The target was bacterial ribosome-binding factor A.

Target sequence: MLDYKRTDRIGALMQREISDILQRQIKDPRVGFCTVTHVEVSNDLRHAKVRVSIMGDENQRQNSMAGLKNAAGFIRREIGQRLSLRYTPEIRFIRDKSVDYILTVDKLLKEIETEYGKGARVKKLY

Starting binder sequence: PESPEEELERVVAEMKRERSKMRRARRRNQRVAPGSRAHRRIERRLERHMRVNARQIDRLERVLARLQ

The predicted pose of the binder on its target:
């Protein structure tokens, strides 16, 4: 039986490796800019929830989620190899919607500061 | 009546406050055991903040359209 500290460590390792796989090995054009924000591994190590923040509009986010779902098997196999796990958790991607909103607000506020802080009229938002 | 510039300032201030609330709730949730009652309560609070934020974004877009 694993305690919560071991599952947290495995989650942190998986977050690092999944982030690298998404950056370097995923070629699906549906998958846009994604950031892995957290990985929660179940106590029995059979399941992992991978929270991701996805930049873009809702269509781009839905396309990215579909691409990630399609790649989940490949990502799981890569994780098993990289971490030398006896059993690699099944991977499920979940949107981290609160991070998506925070990043959207950050971007909008920066754009407003750039456009109105310089006196320029905004013709296009985003 | 409120000008578009005054409405922009008000919406921006409200969005900054909501962002701070979401950041604080996320930090608290990171210290709480997943699946606990406390974790679920904070998740519901985050959902409320996200609904407020979505309305604020819609309002911001309308105000910016008036400024064009």
């Amino acid at each position: 039986m694993l305690d919560y500290k071991r599952t947290d460590r495995i989650g942190a390792l998986m977050q690092r490796e999944i982030s690298d796989i998404l950056q370097r090995q995923i070629k699906d054009p549906r998958v846009g800019f994604c950031t892995v924000t957290h990985v929660e591994v179940s106590n029995d190590l059979r399941h992992a929830k991978v929270r991701v923040s996805i930049m873009g509009d809702e269509n781009q986010r839905q396309n990215s989620m579909a691409g990630l779902k399609n790649a989940a098997g490949f990502i799981r196999r890569e994780i098993g190899q990289r971490l030398s796990l006896r059993y690699t958790p099944e991977i499920r991607f979940i949107r981290d919607k609160s991070v998506d909103y925070i990043l959207t607000v950050d971007k909008l506020l920066k754009e407003i500061e750039t456009e109105y802080g310089k006196g320029a009229r905004v013709k296009k938002l985003y | 009546p409120e000008s578009p510039e005054e409405e922009l300032e008000r919406v921006v201030a409200e969005m900054k406050r909501e962002r701070s609330k979401m950041r604080r709730a996320r930090r608290r949730n990171q210290r709480v055991a997943p699946g606990s009652r406390a974790h679920r309560r904070i998740e519901r609070r985050l959902e409320r903040h996200m609904r407020v934020n979505a309305r604020q974004i819609d309002r911001l877009e309308r105000v910016l359209a008036r400024l064009q």

All structures and binding effects described here were predicted by computation, and none was measured.

The first design put arginine in place of Gln30, a residue in the binder's first helix that had no steady contact with the target. Modeling suggested that the binder gained affinity with this change, and the design became the parent sequence. Arg30 formed no lasting contact either, although the binder's Val12 began to pack against the target's Ile112. The contacts offered no direct explanation for the gain.

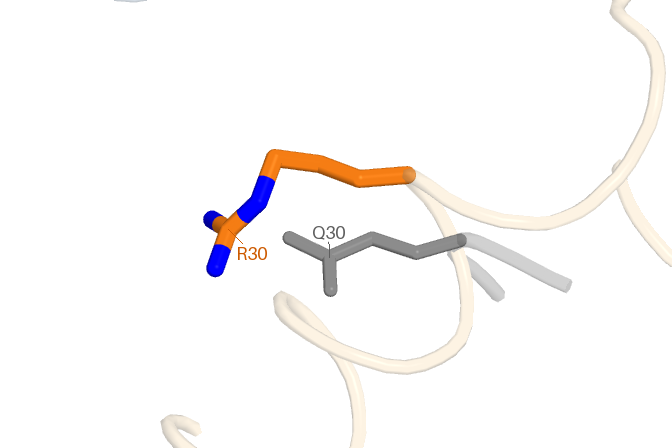
Arginine in place of Gln30, with the old side chain in gray and the new one in orange; target residues, blue in these close-ups, were too distant to be drawn here. Only one of the repeated predictions is pictured each time, with dashes for its possible hydrogen bonds; the text follows the consensus of the predictions, so the two can differ.

The next design had leucine in place of Asn53, which lay in the binder's second helix against the target's Tyr101. The predicted call was enhanced binding, so the leucine was carried forward. Leu53 kept the contact with Tyr101 and also reached the target's Val105. Elsewhere, the binder's Met22 picked up the target's Ser98, while the binder's Arg19 let go of Val105. An aromatic ring and a valine make a greasy surface, which probably suited leucine better than a polar amide that is costly to remove from water.

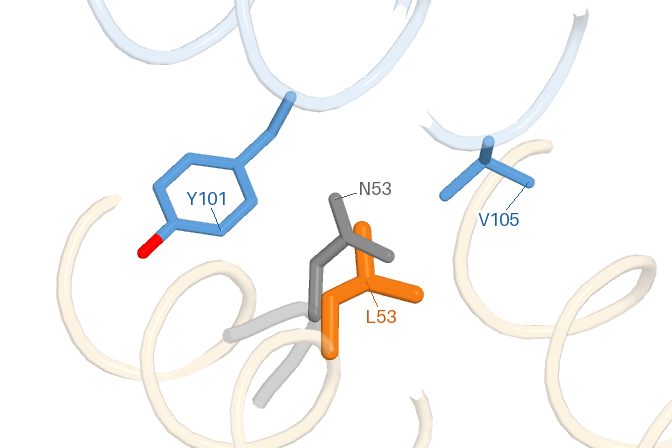
Leucine in place of Asn53, with the target's Tyr101 and Val105.

Glutamine was then tried in place of Glu43, a second-helix residue that formed a salt bridge with Arg51 on a strand of the target. Engagement with the target was predicted to be impaired, and the parent sequence was kept. Gln43 only grazed Arg51, and the binder shifted its pose, with its His39 now packing against and hydrogen bonding to the target's His38. Glutamine has nearly the shape of glutamate but no charge, so the lost attraction to the arginine was the likely cause.

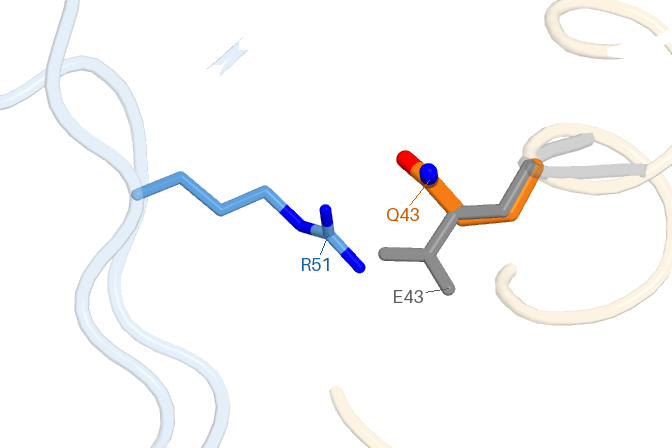
Glutamine in place of Glu43, with the target's Arg51 and the old binder laid onto the new pose.

Another design placed valine in place of Arg26 in the binder's first helix. The arginine had made a salt bridge with the target's loop residue Asp96, hydrogen bonded to Ser98 and rested on Val99. The variant was predicted to bind about as tightly as the parent sequence, which stayed unchanged. Val26 merely brushed the target's Ser98 and Ile102. Farther along the helix, the binder's Lys16 paired with the target's Glu113, and the binder's Arg19 returned to the target's Val105. The contacts did not clearly explain why giving up the arginine cost so little.

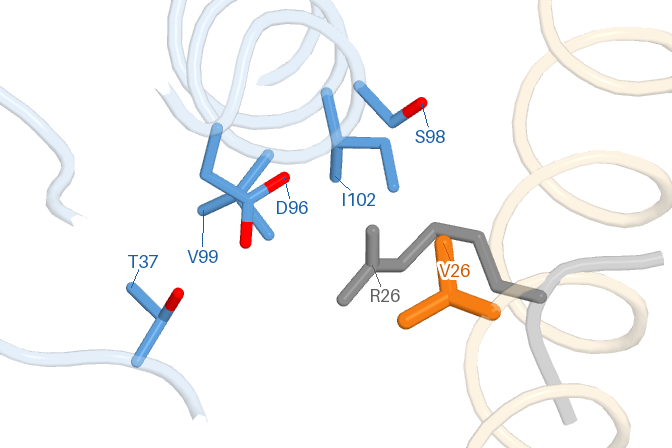
Valine in place of Arg26, with the target's Thr37, Asp96, Ser98, Val99 and Ile102.

In the binder's second helix, tyrosine went in place of Met50, which had nestled against the target's Lys97, Ser98 and Tyr101. Predicted binding went down sharply, and the change was dropped. Tyr50 still touched Lys97 and Tyr101 but lost Ser98. Methionine is slender and can bend to follow a surface, whereas a broad, rigid ring probably could not settle into the same space.

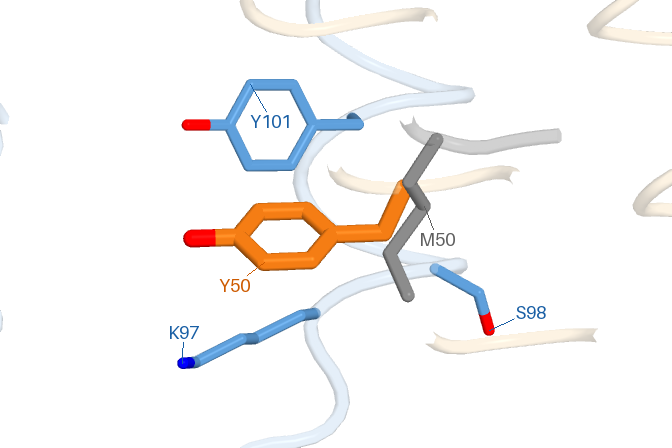
Tyrosine in place of Met50, with the target's Lys97, Ser98 and Tyr101.

The following design had tyrosine in place of Glu6, near the start of the binder's first helix, where the glutamate had no stable partner on the target. Modeling suggested that the binder retained its affinity, and the parent sequence stood. Tyr6 found no stable partner either. The position seemed to lie outside the working interface, where trading a charge for a ring mattered little.

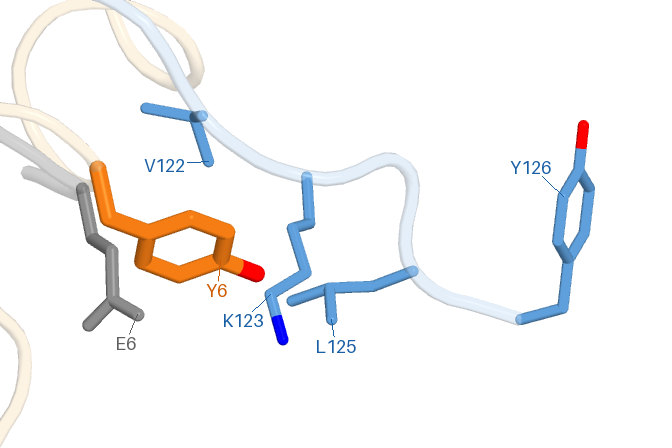
Tyrosine in place of Glu6, with the target's Val122, Lys123, Leu125 and Tyr126.

Glutamine was tested in place of the binder's Arg26, the residue that contacted the target's Asp96, Ser98 and Val99. The prediction was reduced binding, so the arginine stayed. Gln26 preserved the hydrogen bond to Ser98 but neither the salt bridge nor the packing on Val99. The binder's Lys16 again paired with the target's Glu113, while the binder's Arg19 came away from the target's Ile102. The missing salt bridge could hardly be the whole reason, since valine had lacked it too. Weaker packing around Arg19 may have contributed.

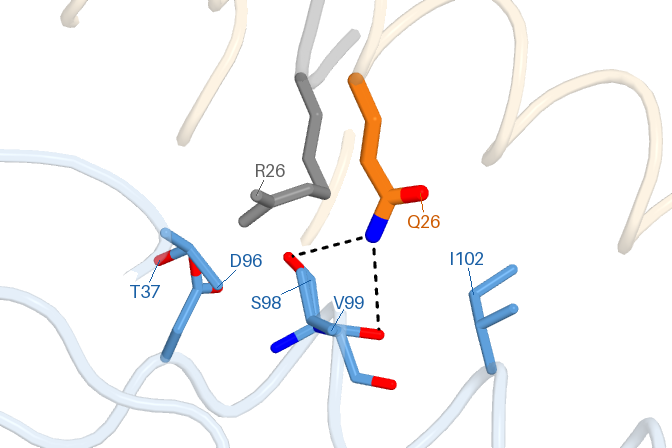
Glutamine in place of Arg26, with the target's Thr37, Asp96, Ser98, Val99 and Ile102.

Threonine in place of Arg26 altered the same link to the target's Asp96, Ser98 and Val99. With this change the binder was expected to engage the target less well, and it was not adopted. Thr26 made only glancing contact with the target's Ser98, Val99 and Ile102, and the pose moved. The binder's Met15 slid from the target's Val105 to Leu109, its Lys16 left Leu109 and paired with Glu113, its Leu46 met Ser98, and its Ala54 lost Tyr101. Threonine is shaped like valine but carries a hydroxyl. One possible reading was that, without arginine's charge and reach, a nonpolar group was better tolerated here than a neutral polar one.

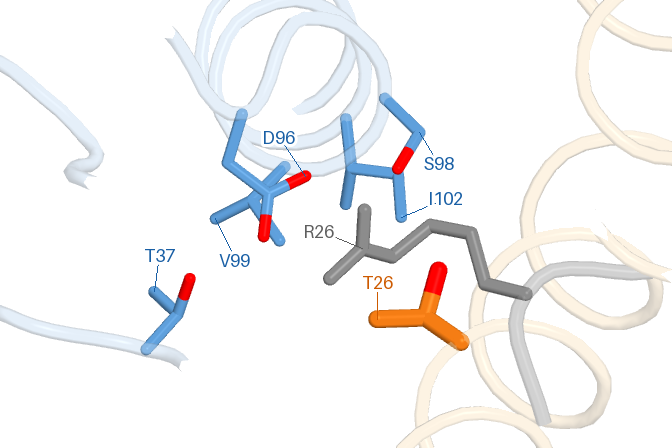
Threonine in place of Arg26, with the target's Thr37, Asp96, Ser98, Val99 and Ile102.

Next came phenylalanine in place of the binder's Met50, which packed against the target's Lys97, Ser98 and Tyr101. This variant was predicted to bind far less tightly than the parent sequence and was set aside. The model could not place the binder with confidence, so no new contacts could be read. Because phenylalanine lacks tyrosine's hydroxyl and also fared badly, the ring itself was the likely problem.

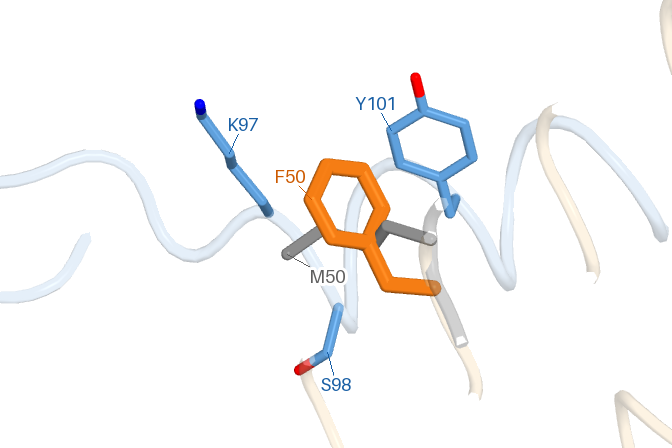
Phenylalanine in place of Met50, with the target's Lys97, Ser98 and Tyr101.

Tyrosine was introduced in place of Ile57, a residue of the binder's second helix that lay against the target's Tyr101 and Leu108. Computed binding fell steeply, and the isoleucine was retained. Tyr57 touched Leu108 but no longer Tyr101, and a salt bridge gained between the binder's Lys16 and the target's Glu113 did not make up the loss. The compact isoleucine probably fitted between those target side chains in a way that a long, flat ring could not.

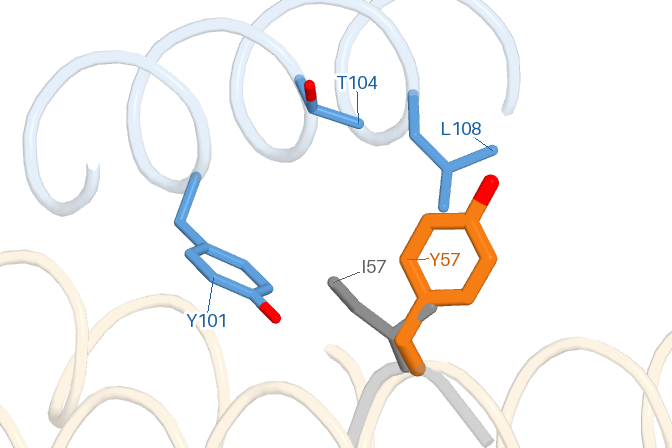
Tyrosine in place of Ile57, with the target's Tyr101, Thr104 and Leu108.

One design carried isoleucine in place of Glu5, which sat early in the binder's first helix without any persistent target contact. Modeling suggested that the binder lost affinity, leaving the parent sequence as it was. Ile5 scarcely reached the target's Ala120, and at the far end of the interface the binder's Pro34 lost its contact with the target's Glu40. The isoleucine gained almost no packing, but the local contacts did not explain the decline.

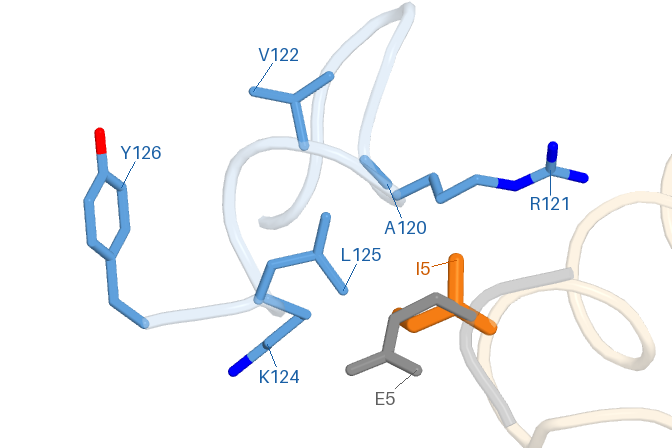
Isoleucine in place of Glu5, with the target's Ala120, Arg121, Val122, Lys124, Leu125 and Tyr126.

Histidine was then put in place of Asn29, late in the binder's first helix, where the asparagine had no regular contact with the target. The predicted call was stronger binding, and this design became the new parent sequence, keeping Arg30 and Leu53. His29 lightly touched Glu40 and Arg51 on the target's strands. Its polar ring can donate or accept hydrogen bonds and may have suited that charged patch, though such faint contacts made the explanation tentative.

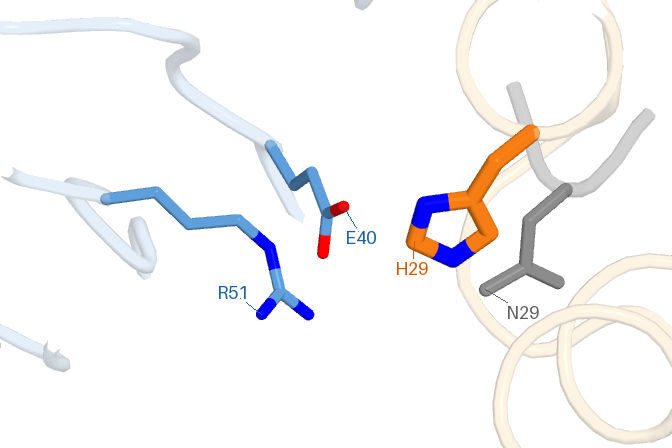
Histidine in place of Asn29, with the target's Glu40 and Arg51.

In the loop joining the binder's helices, glycine was tried in place of Pro34, which rested on the target's Glu40. Engagement was predicted to be severely impaired, so the proline remained. Gly34 hardly touched Glu40, and the binder's Arg19 lost its packing on the target's Ile102. Proline restricts the backbone, while glycine frees it and has no side chain. The change probably both removed a contact surface and loosened the loop.

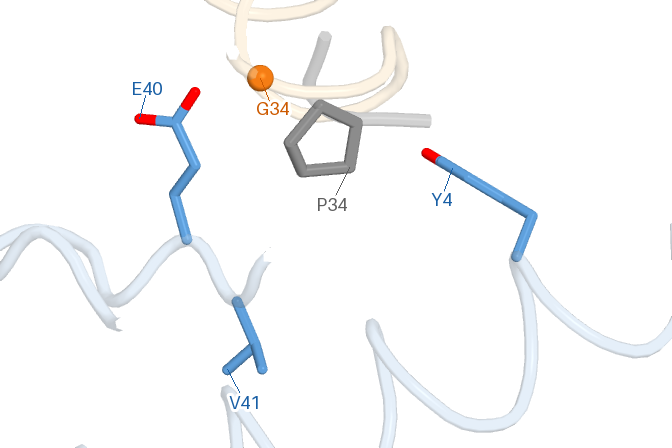
Glycine in place of Pro34, with the target's Tyr4, Glu40 and Val41.

Another design had tryptophan in place of the binder's Glu5, which in the current parent sequence lay against the target's Val122. The variant was computed to bind about as tightly as the parent sequence and was not carried forward. Trp5 packed against the target's Tyr116 and Tyr126 instead. The large ring found partners where isoleucine had found almost none, but it apparently only exchanged one contact at the edge of the interface for others of similar worth.

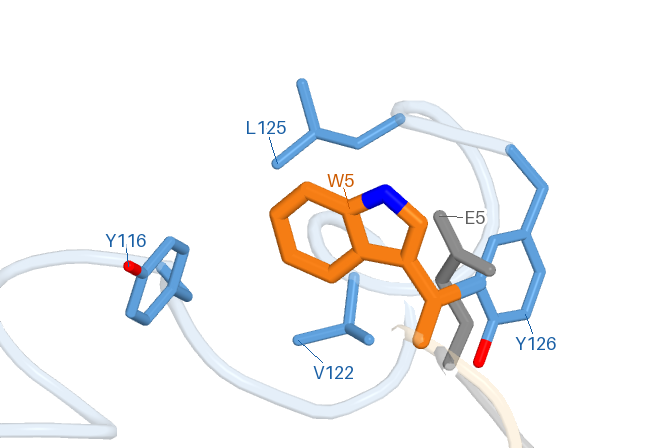
Tryptophan in place of Glu5, with the target's Tyr116, Val122, Leu125 and Tyr126.

Glutamate was tested in place of the binder's Met50, the neighbor of the target's Lys97, Ser98 and Tyr101. Predicted binding held about level, and the parent sequence kept its methionine. Glu50 maintained all of that packing and added a hydrogen bond to the backbone of Ser98. Like methionine, and unlike the aromatic residues tried here, glutamate is slim and flexible. Shape therefore seemed to matter more at this position than hydrophobicity.

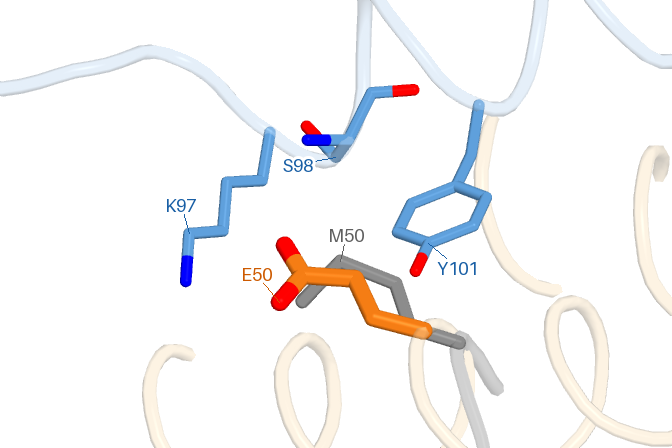
Glutamate in place of Met50, with the target's Lys97, Ser98 and Tyr101.

Serine was put in place of Met22, a residue of the binder's first helix that packed against the target's Ser98 and Ile102. Modeling suggested a large loss of affinity, and the change was discarded. Ser22 reached only Ile102. The binder's Leu8, Arg26 and Leu53 also lost their packing on the target's Ile112, Ser98 and Val105, respectively, although its Ile57 gained Thr104 and Val105. The small polar serine probably left a gap that unsettled the fit along the target's helix.

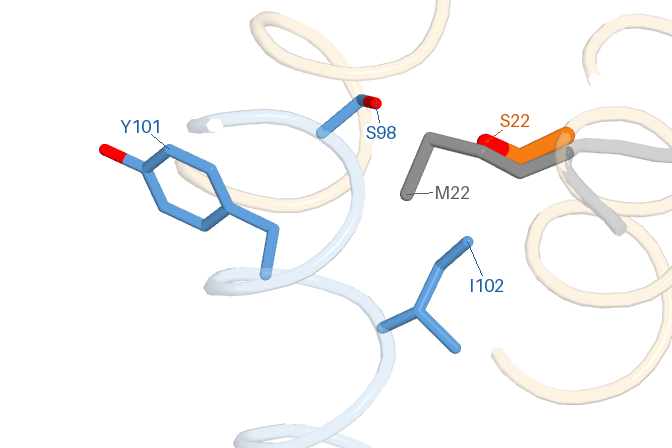
Serine in place of Met22, with the target's Ser98, Tyr101 and Ile102.

The best design overall carried histidine in place of Asn29, arginine in place of Gln30 and leucine in place of Asn53. It was predicted to bind far better than the starting binder, and its interface was modeled with confidence. In this complex, Arg30 hydrogen bonded to the backbone of the target's Thr37 and packed against His38, contacts that had not been evident when it was introduced.

Final binder sequence: PESPEEELERVVAEMKRERSKMRRARRRHRRVAPGSRAHRRIERRLERHMRVLARQIDRLERVLARLQ

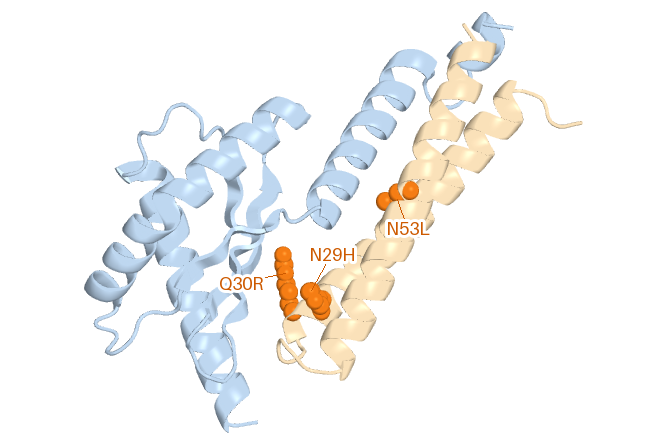
The whole final complex, with the target in pale blue, the binder in pale orange and the side chains that differ from the start as orange spheres.

Overall, the predictions favored a binder that covered the target's helix from Lys97 to Tyr116 with mostly aliphatic side chains. They favored a long nonpolar residue at binder position 22 against the target's Ser98 and Ile102, a slim, flexible one at 50, leucine at 53 against Tyr101 and Val105, and isoleucine at 57 against Tyr101 and Leu108. The binder's Leu8, Val12, Met15, Leu60 and Leu64 extended this surface, and its Lys16, Arg19 and Arg23 paired with the target's Glu113 and Asp106, though none of these was varied. At binder position 26, arginine facing the target's Asp96 was matched only by valine among the replacements tried.

Toward the target's strands, the predictions favored histidine at binder position 29, arginine at 30, proline at 34 against Glu40 and a negative charge at 43 opposite Arg51. They most strongly disfavored aromatic rings at 50 and 57, serine at 22 and glycine at 34. Glutamine at 43, glutamine or threonine at 26 and isoleucine at 5 also lowered predicted binding, while aromatic residues at 5 or 6 brought no predicted gain.